# Nanobody swaps against a DUF2442 domain-containing protein

The target was a bacterial DUF2442 domain-containing protein.

Target sequence: MYIMDGIVYAGEPTESLEITKVKPLDDMIMLITFSNGETKLFDATILTGPVYEPLKDDKIFKNPVIEYGVITWNNGNIDCSPEYSYKNSYDYPEVSSF

Starting nanobody, numbered sequentially along the chain: QVQLQESGGGSVQAGGSLTLSCAASGYTSSIRIMGWFRQAPGKENEGVAAIDVIFGTTTYADSVKGRFTISRDNAKDTVYLRMNSLKPEDTAIYYCASKSWSSSLGGLVKYWGQGTQVTVSS

Predicted structure:
Amino acid sequence: MYIMDGIVYAGEPTESLEITKVKPLDDMIMLITFSNGETKLFDATILTGPVYEPLKDDKIFKNPVIEYGVITWNNGNIDCSPEYSYKNSYDYPEVSSF
Amino acid sequence: QVQLQESGGGSVQAGGSLTLSCAASGYTSSIRIMGWFRQAPGKENEGVAAIDVIFGTTTYADSVKGRFTISRDNAKDTVYLRMNSLKPEDTAIYYCASKSWSSSLGGLVKYWGQGTQVTVSS
């Protein structure tokens, strides 16, 4: 149990992961920069189901907005959590280890 | 998926210059890094220079720093290796390589060109 900003929480305090920058690329791939400083490659084709179908339209996919640390599309109707995207992203290749 | 074609190799005297080109074709929007490796007779394959095609950052082997420059055309499907102050020890087959996204393999894959010979005589 811990207290933060006057609110009691039922666990150990952890720093929430947030998305700070996104760059959509071709073929539903995107670069995502997280609050821990990492940049990773996210394959958005893994987002399946009716709510995500509009992302197949490149005009929607290529127009994301970050709202409160979360990727959103389509005026907020579609979102992807920073935790989900972090777990399912690939490391971005470092030029020094090429 | 990605094809790489080197050009610009040849023979020069020590102290001379050459510029290598690597033209990419196929699924070029998948390319994240392009670069050059070389293999001299009797030696292991050695990384020479690389460029990140998204962020533009570069790296060089210590043996070529200050003499070689990697660059990319603004049209983005060709990289160049400008080699100045060439030495006999730069003699090698130079290979273009890329690290490219492959959705069918679910990750990053390395593609190789066929190589181009550079010979530097004393």

All structures and binding changes here were computed from predicted interfaces, not measured.

## R32H and T59F

The first candidate, R32H with T59F, was a predicted improvement on the starting template. In CDR1, arginine had only grazed the target, whereas histidine packed against target L41 and Y92 and hydrogen-bonded to Y92. In CDR2, phenylalanine covered target V95 and S96, as threonine had. Both rings plausibly suited these largely nonpolar surfaces, though this candidate could not separate their contributions. It became the template.

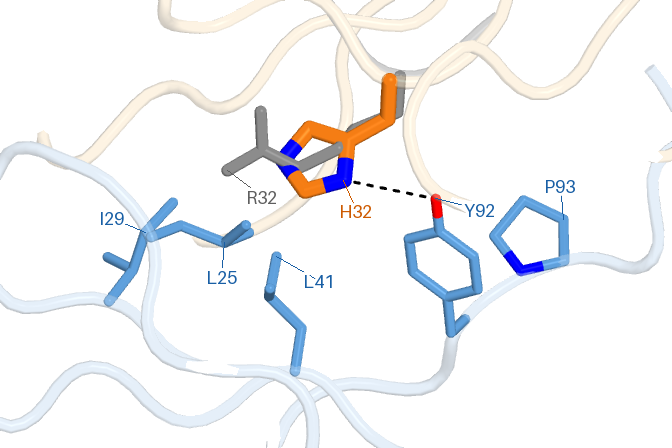
R32H near target L41 and Y92, with the old side chain gray, the new one orange and target residues blue. In every panel, a dashed line is a polar contact in that particular model; the text counts only contacts that most of the models share.

## S103R

S103R improved predicted binding. The CDR3 serine had made no steady contact. Arginine formed salt bridges with target D27 and D43, packed against D43, and hydrogen-bonded to target T45 and the D27 backbone. Its long reach and broad, positively charged head apparently matched this acidic patch, and the swap was carried forward.

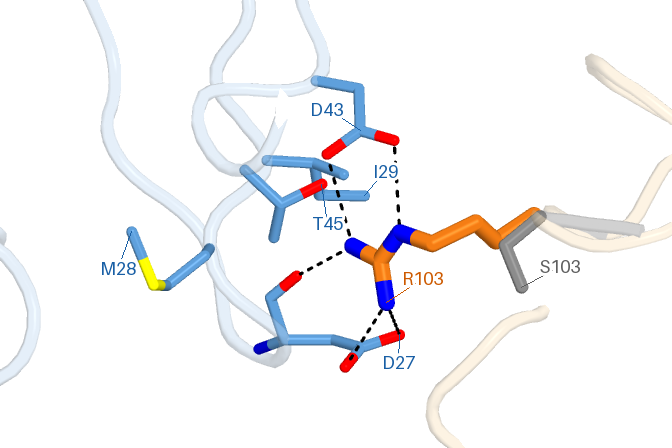
S103R beside target D27, D43 and T45.

## F59V

Following F59V, the binder was expected to hold the target more weakly. Valine still met target V95 and S96, but binder I54 lost its packing against target L25 and L31. The larger ring may have helped seat CDR2 as a whole, and it stayed in the template.

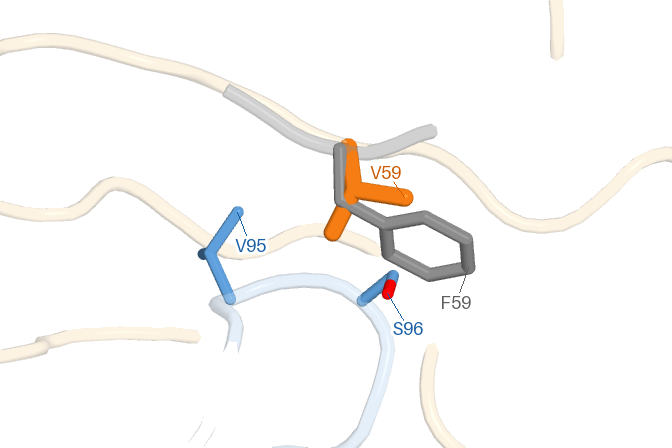
F59V beside target V95 and S96.

## S98Q

Predicted binding for S98Q was far below the template's. The binder's serine, at the base of CDR3, had only brushed target F98. With glutamine there was no reliable pose, so contacts could not explain the loss, though crowding was a possibility.

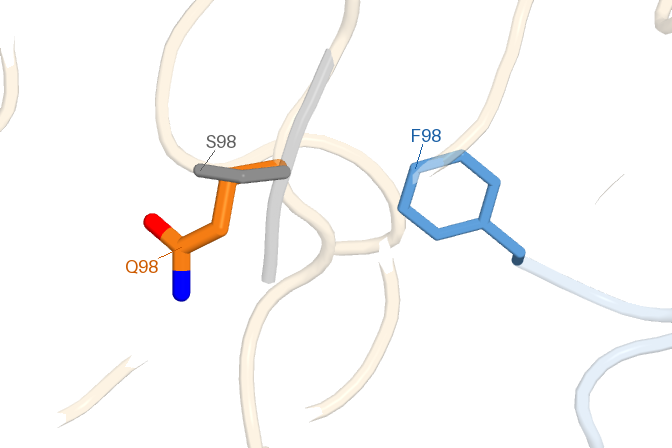
S98Q near target F98, with the variant laid onto the template's pose.

## R103Y

The R103Y candidate was a large predicted regression, and it could not be placed on the target with confidence. Tyrosine lacks the charge for arginine's salt bridges to target D27 and D43. Since the uncharged serine had been less damaging, the ring's bulk probably mattered too.

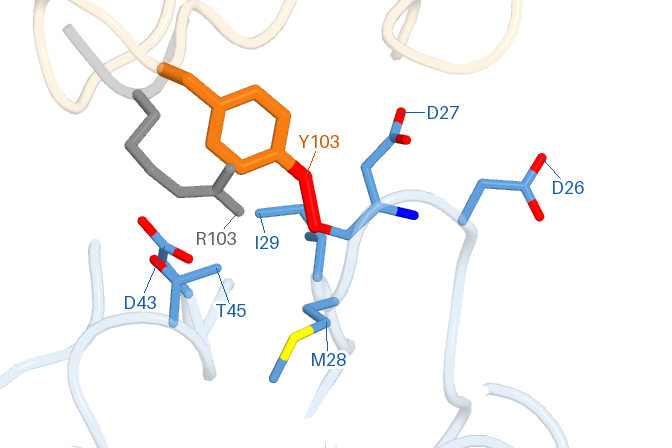
R103Y near target D27, D43 and T45.

## I33V and G106I

Together, I33V and G106I greatly weakened modelled binding. Shortening the CDR1 isoleucine preserved contact with target F98 but gave up target V95. In CDR3, isoleucine packed against target Y90, which glycine had merely skimmed. The lost reach or a stiffer loop could have outweighed that added contact.

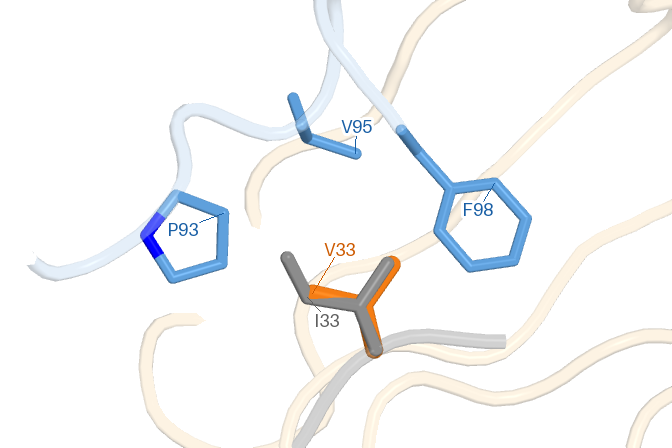
I33V beside target P93, V95 and F98.

## A97E and G107L

After A97E and G107L, both in CDR3, predicted binding was weaker. Glutamate kept alanine's contact with target F98, but put a charge beside that nonpolar ring. Leucine found no steady partner, where glycine had grazed target Y90. Binder F37 also left target F98, and binder R103 lost its salt bridge to target D27, suggesting a wider disturbance.

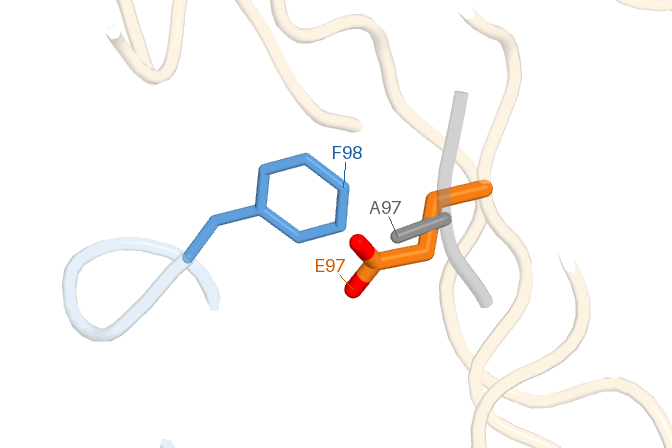
A97E beside target F98.

## G35F and T57D

Binding for G35F with T57D was computed to be stronger than the template's. At the end of CDR1, phenylalanine packed against target F98, which glycine had hardly reached. In CDR2, aspartate turned threonine's glancing contact with target V95 into packing.

The neighbours rearranged too: binder F59 gained target F98, binder I33 and A97 released it, and I33 moved from target V95 to P93. An aromatic cluster around the target's terminal phenylalanine was an appealing explanation, but neither swap was tested alone. Both entered the template.

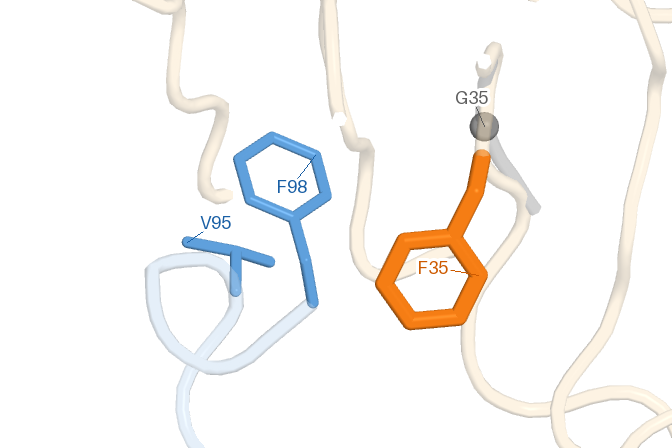
G35F beside target V95 and F98.

## F59T

The reversion F59T was a predicted step back. Threonine still touched target V95, S96 and F98, but binder A50 lost target V95, binder I54 lost target L31, and binder W101 lost its hydrogen bond to target D27. This isolated the value of F59, whose ring seemed to support contacts beyond its own.

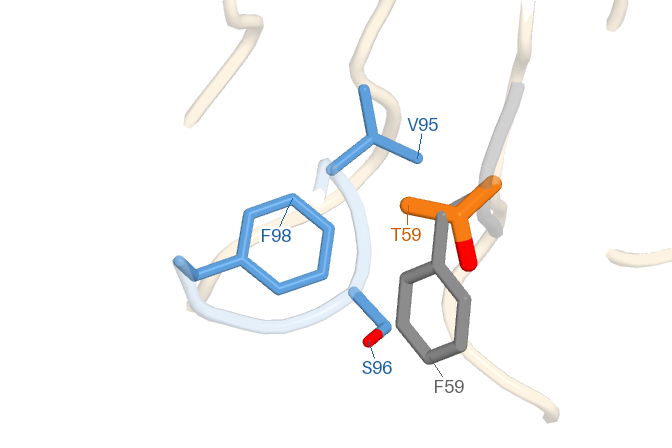
F59T beside target V95, S96 and F98.

## I33T and F59I

Pairing I33T with F59I sharply weakened predicted binding. The more polar threonine traded target P93 for V95. Isoleucine kept the ring's partners and added target S97, yet binder A50 and D57 came off target V95. Touching more residues did not appear to mean a better fit, although either swap could have been responsible.

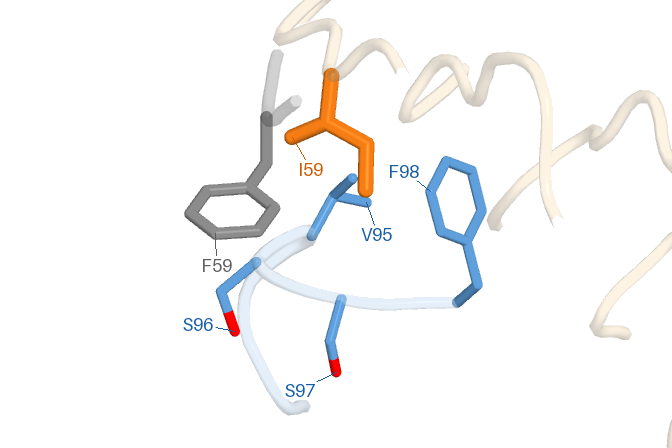
F59I beside target V95, S96, S97 and F98.

## W101Y and R103S

With W101Y and R103S, the binder was expected to bind far more weakly, and no dependable pose emerged. The CDR3 tryptophan had lain across target I29, L41, D43 and Y90 while hydrogen-bonding to target D27. Tyrosine offers a smaller face, and serine cannot replace arginine's salt bridges, so the pair probably undermined neighbouring anchors at once.

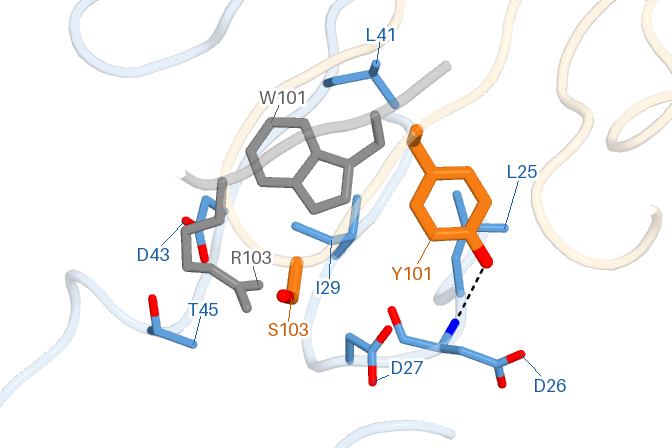
W101Y and R103S near target D27, I29, L41, D43 and T45.

## S29Q

Predicted binding for S29Q was about level with the template's. Serine and glutamine alike only skirted target D26, suggesting that this CDR1 position sat at the rim. Binder D52 lost its packing against target Y92 at little apparent cost. The template kept serine.

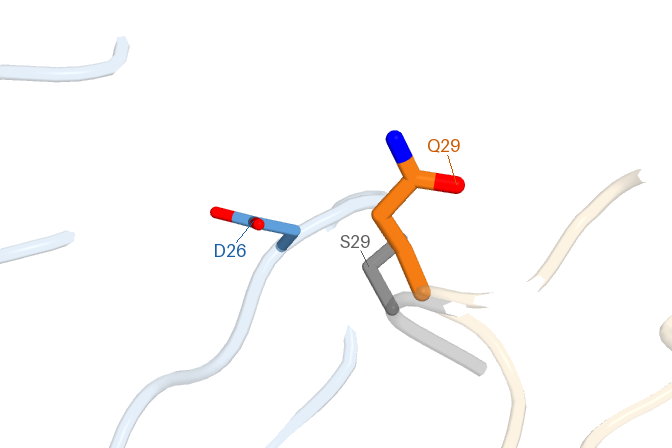
S29Q near target D26.

## F59L and R103K

The F59L and R103K candidate marked a steep predicted decline. Leucine kept the ring's contacts and added target S97, while binder A50 and D57 again lost target V95. Lysine retained the links to target D43 and T45 but none to target D27. Its compact amino group may have been unable to span the patch as arginine did, though the swap at 59 confounded the comparison.

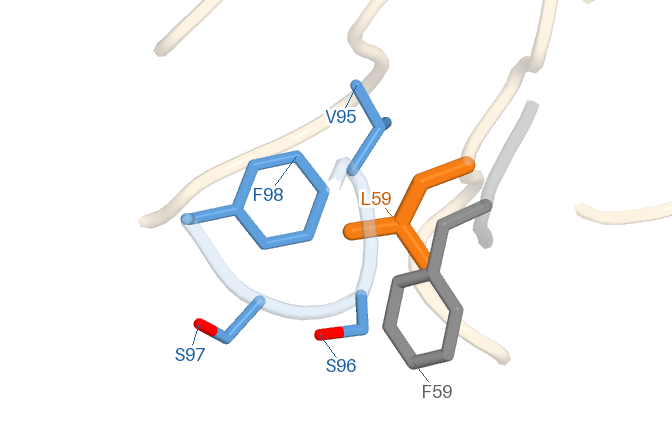
F59L beside target V95, S96, S97 and F98.

## F59K and G106P

F59K with G106P greatly reduced modelled binding. Lysine kept the ring's partners and added a hydrogen bond to the target S96 backbone, and proline packed against target Y90 more closely than glycine had. However, binder W101 and R103 lost their hydrogen bonds to target D27 and T45, respectively. Proline may have distorted CDR3, or lysine may have been a poor substitute for a flat ring.

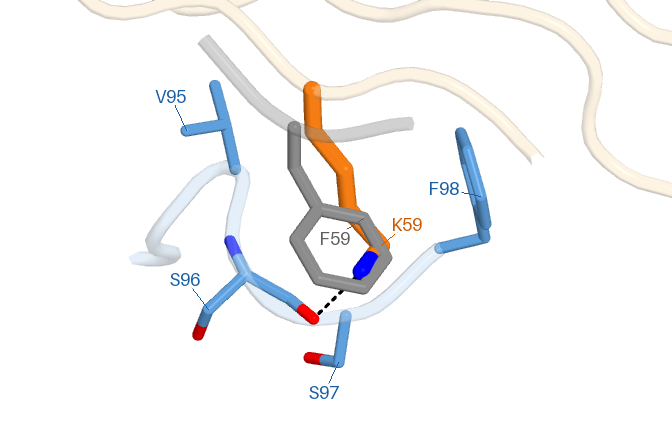
F59K beside target V95, S96, S97 and F98.

## H32W and K99I

Following H32W and K99I, expected binding was much weaker. Tryptophan packed against target L41 and Y92 but lacked histidine's hydrogen bond to Y92. In CDR3, isoleucine settled on target P93, which lysine had only brushed. Binder Y27 also lost its hydrogen bond to target D27. The added nonpolar bulk may have cost these polar links.

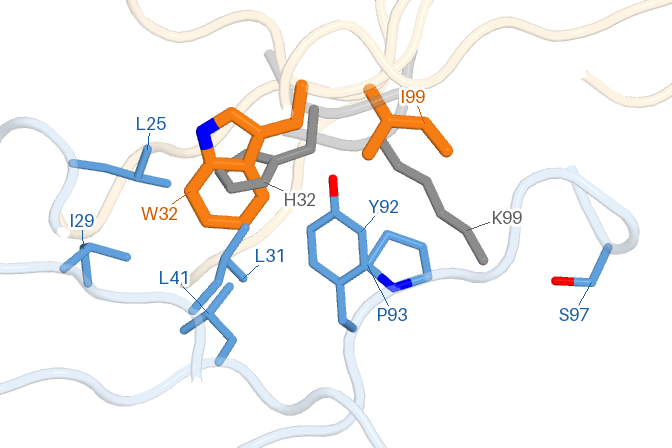
H32W and K99I near target L41, Y92 and P93.

## A50S and I54T

Predicted binding for the CDR2 pair A50S and I54T was lower than the template's. Serine kept alanine's contact with target V95, hydrogen-bonded to its backbone and reached target F98. Threonine held target K23 but lost isoleucine's packing against target L31, and binder H32 lost its bond to target Y92. The new polar contact apparently did not compensate.

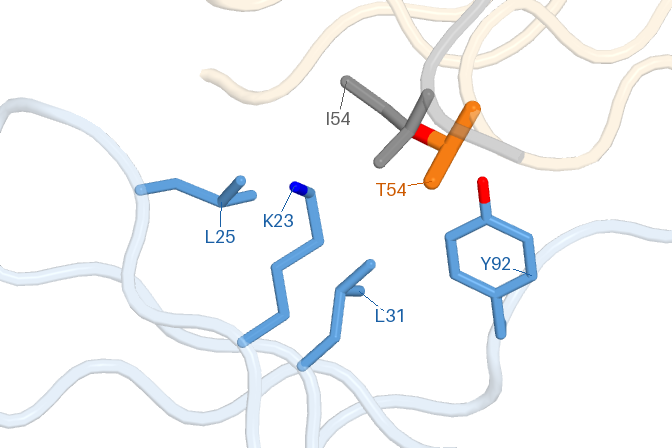
I54T near target K23, L25 and L31.

## G107A and L108N

The CDR3 candidate G107A with L108N was a predicted regression. Alanine grazed target L41, D91 and P93, where glycine had grazed target Y90. Leucine had packed against target L41, Y92 and P93, but asparagine barely reached P93. Uncovering this hydrophobic patch was a plausible cost, alongside the lost salt bridge between binder R103 and target D27.

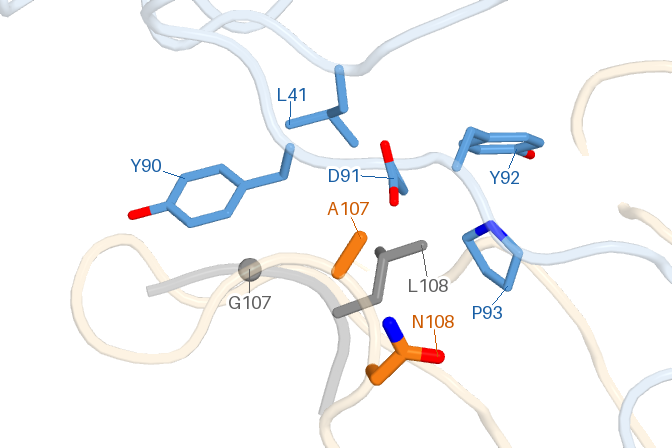
G107A and L108N near target L41, Y90, Y92 and P93.

## F55Y and K110D

F55Y with K110D severely weakened predicted binding and left no trustworthy pose. The CDR2 phenylalanine had packed against target L31, T39 and Y92, while the CDR3 lysine had only skimmed target F98. An ill-fitting hydroxyl or the charge reversal could have been responsible, but there were no reliable new contacts to judge by.

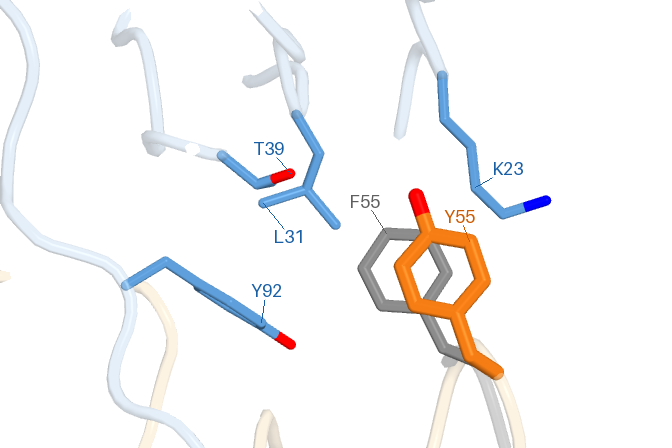
F55Y near target L31, T39 and Y92, with the variant laid onto the template's pose.

## The resulting design

The best design carried R32H, G35F, T57D, T59F and S103R. It was predicted to bind far better than the starting nanobody, with a confidently modelled interface.

Final sequence: QVQLQESGGGSVQAGGSLTLSCAASGYTSSIHIMFWFRQAPGKENEGVAAIDVIFGDTFYADSVKGRFTISRDNAKDTVYLRMNSLKPEDTAIYYCASKSWSRSLGGLVKYWGQGTQVTVSS

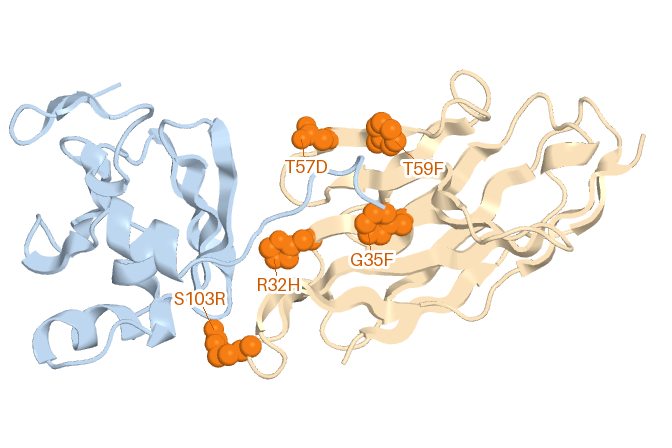
The final complex, with the target pale blue, the binder pale orange and side chains that differ from the start as orange spheres.

## What this target wants

The predictions favored arginine at binder 103, spanning target D27, D43 and T45, and phenylalanine at binder 59, over target V95, S96 and F98. Single swaps supported both choices.

The other preferences were inferred from contacts and paired swaps. Target F98 was met by the aromatic rings of binder F35 and F37, and target V95 by binder A50 and D57. Target Y92 suited the hydrogen-bonding binder residues H32 and D52. The target surface formed by I29, L31, L41, Y92 and P93 favored large hydrophobic partners: binder I33, I54, F55, W101 and L108.

The predictions argued against shrinking these anchors or making them more polar, against tyrosine at binder 103, and against glutamine at binder 98. Every candidate that replaced binder G106 or G107 also fell back, though always with another swap present. New contacts seemed worth little when they came at the expense of established ones.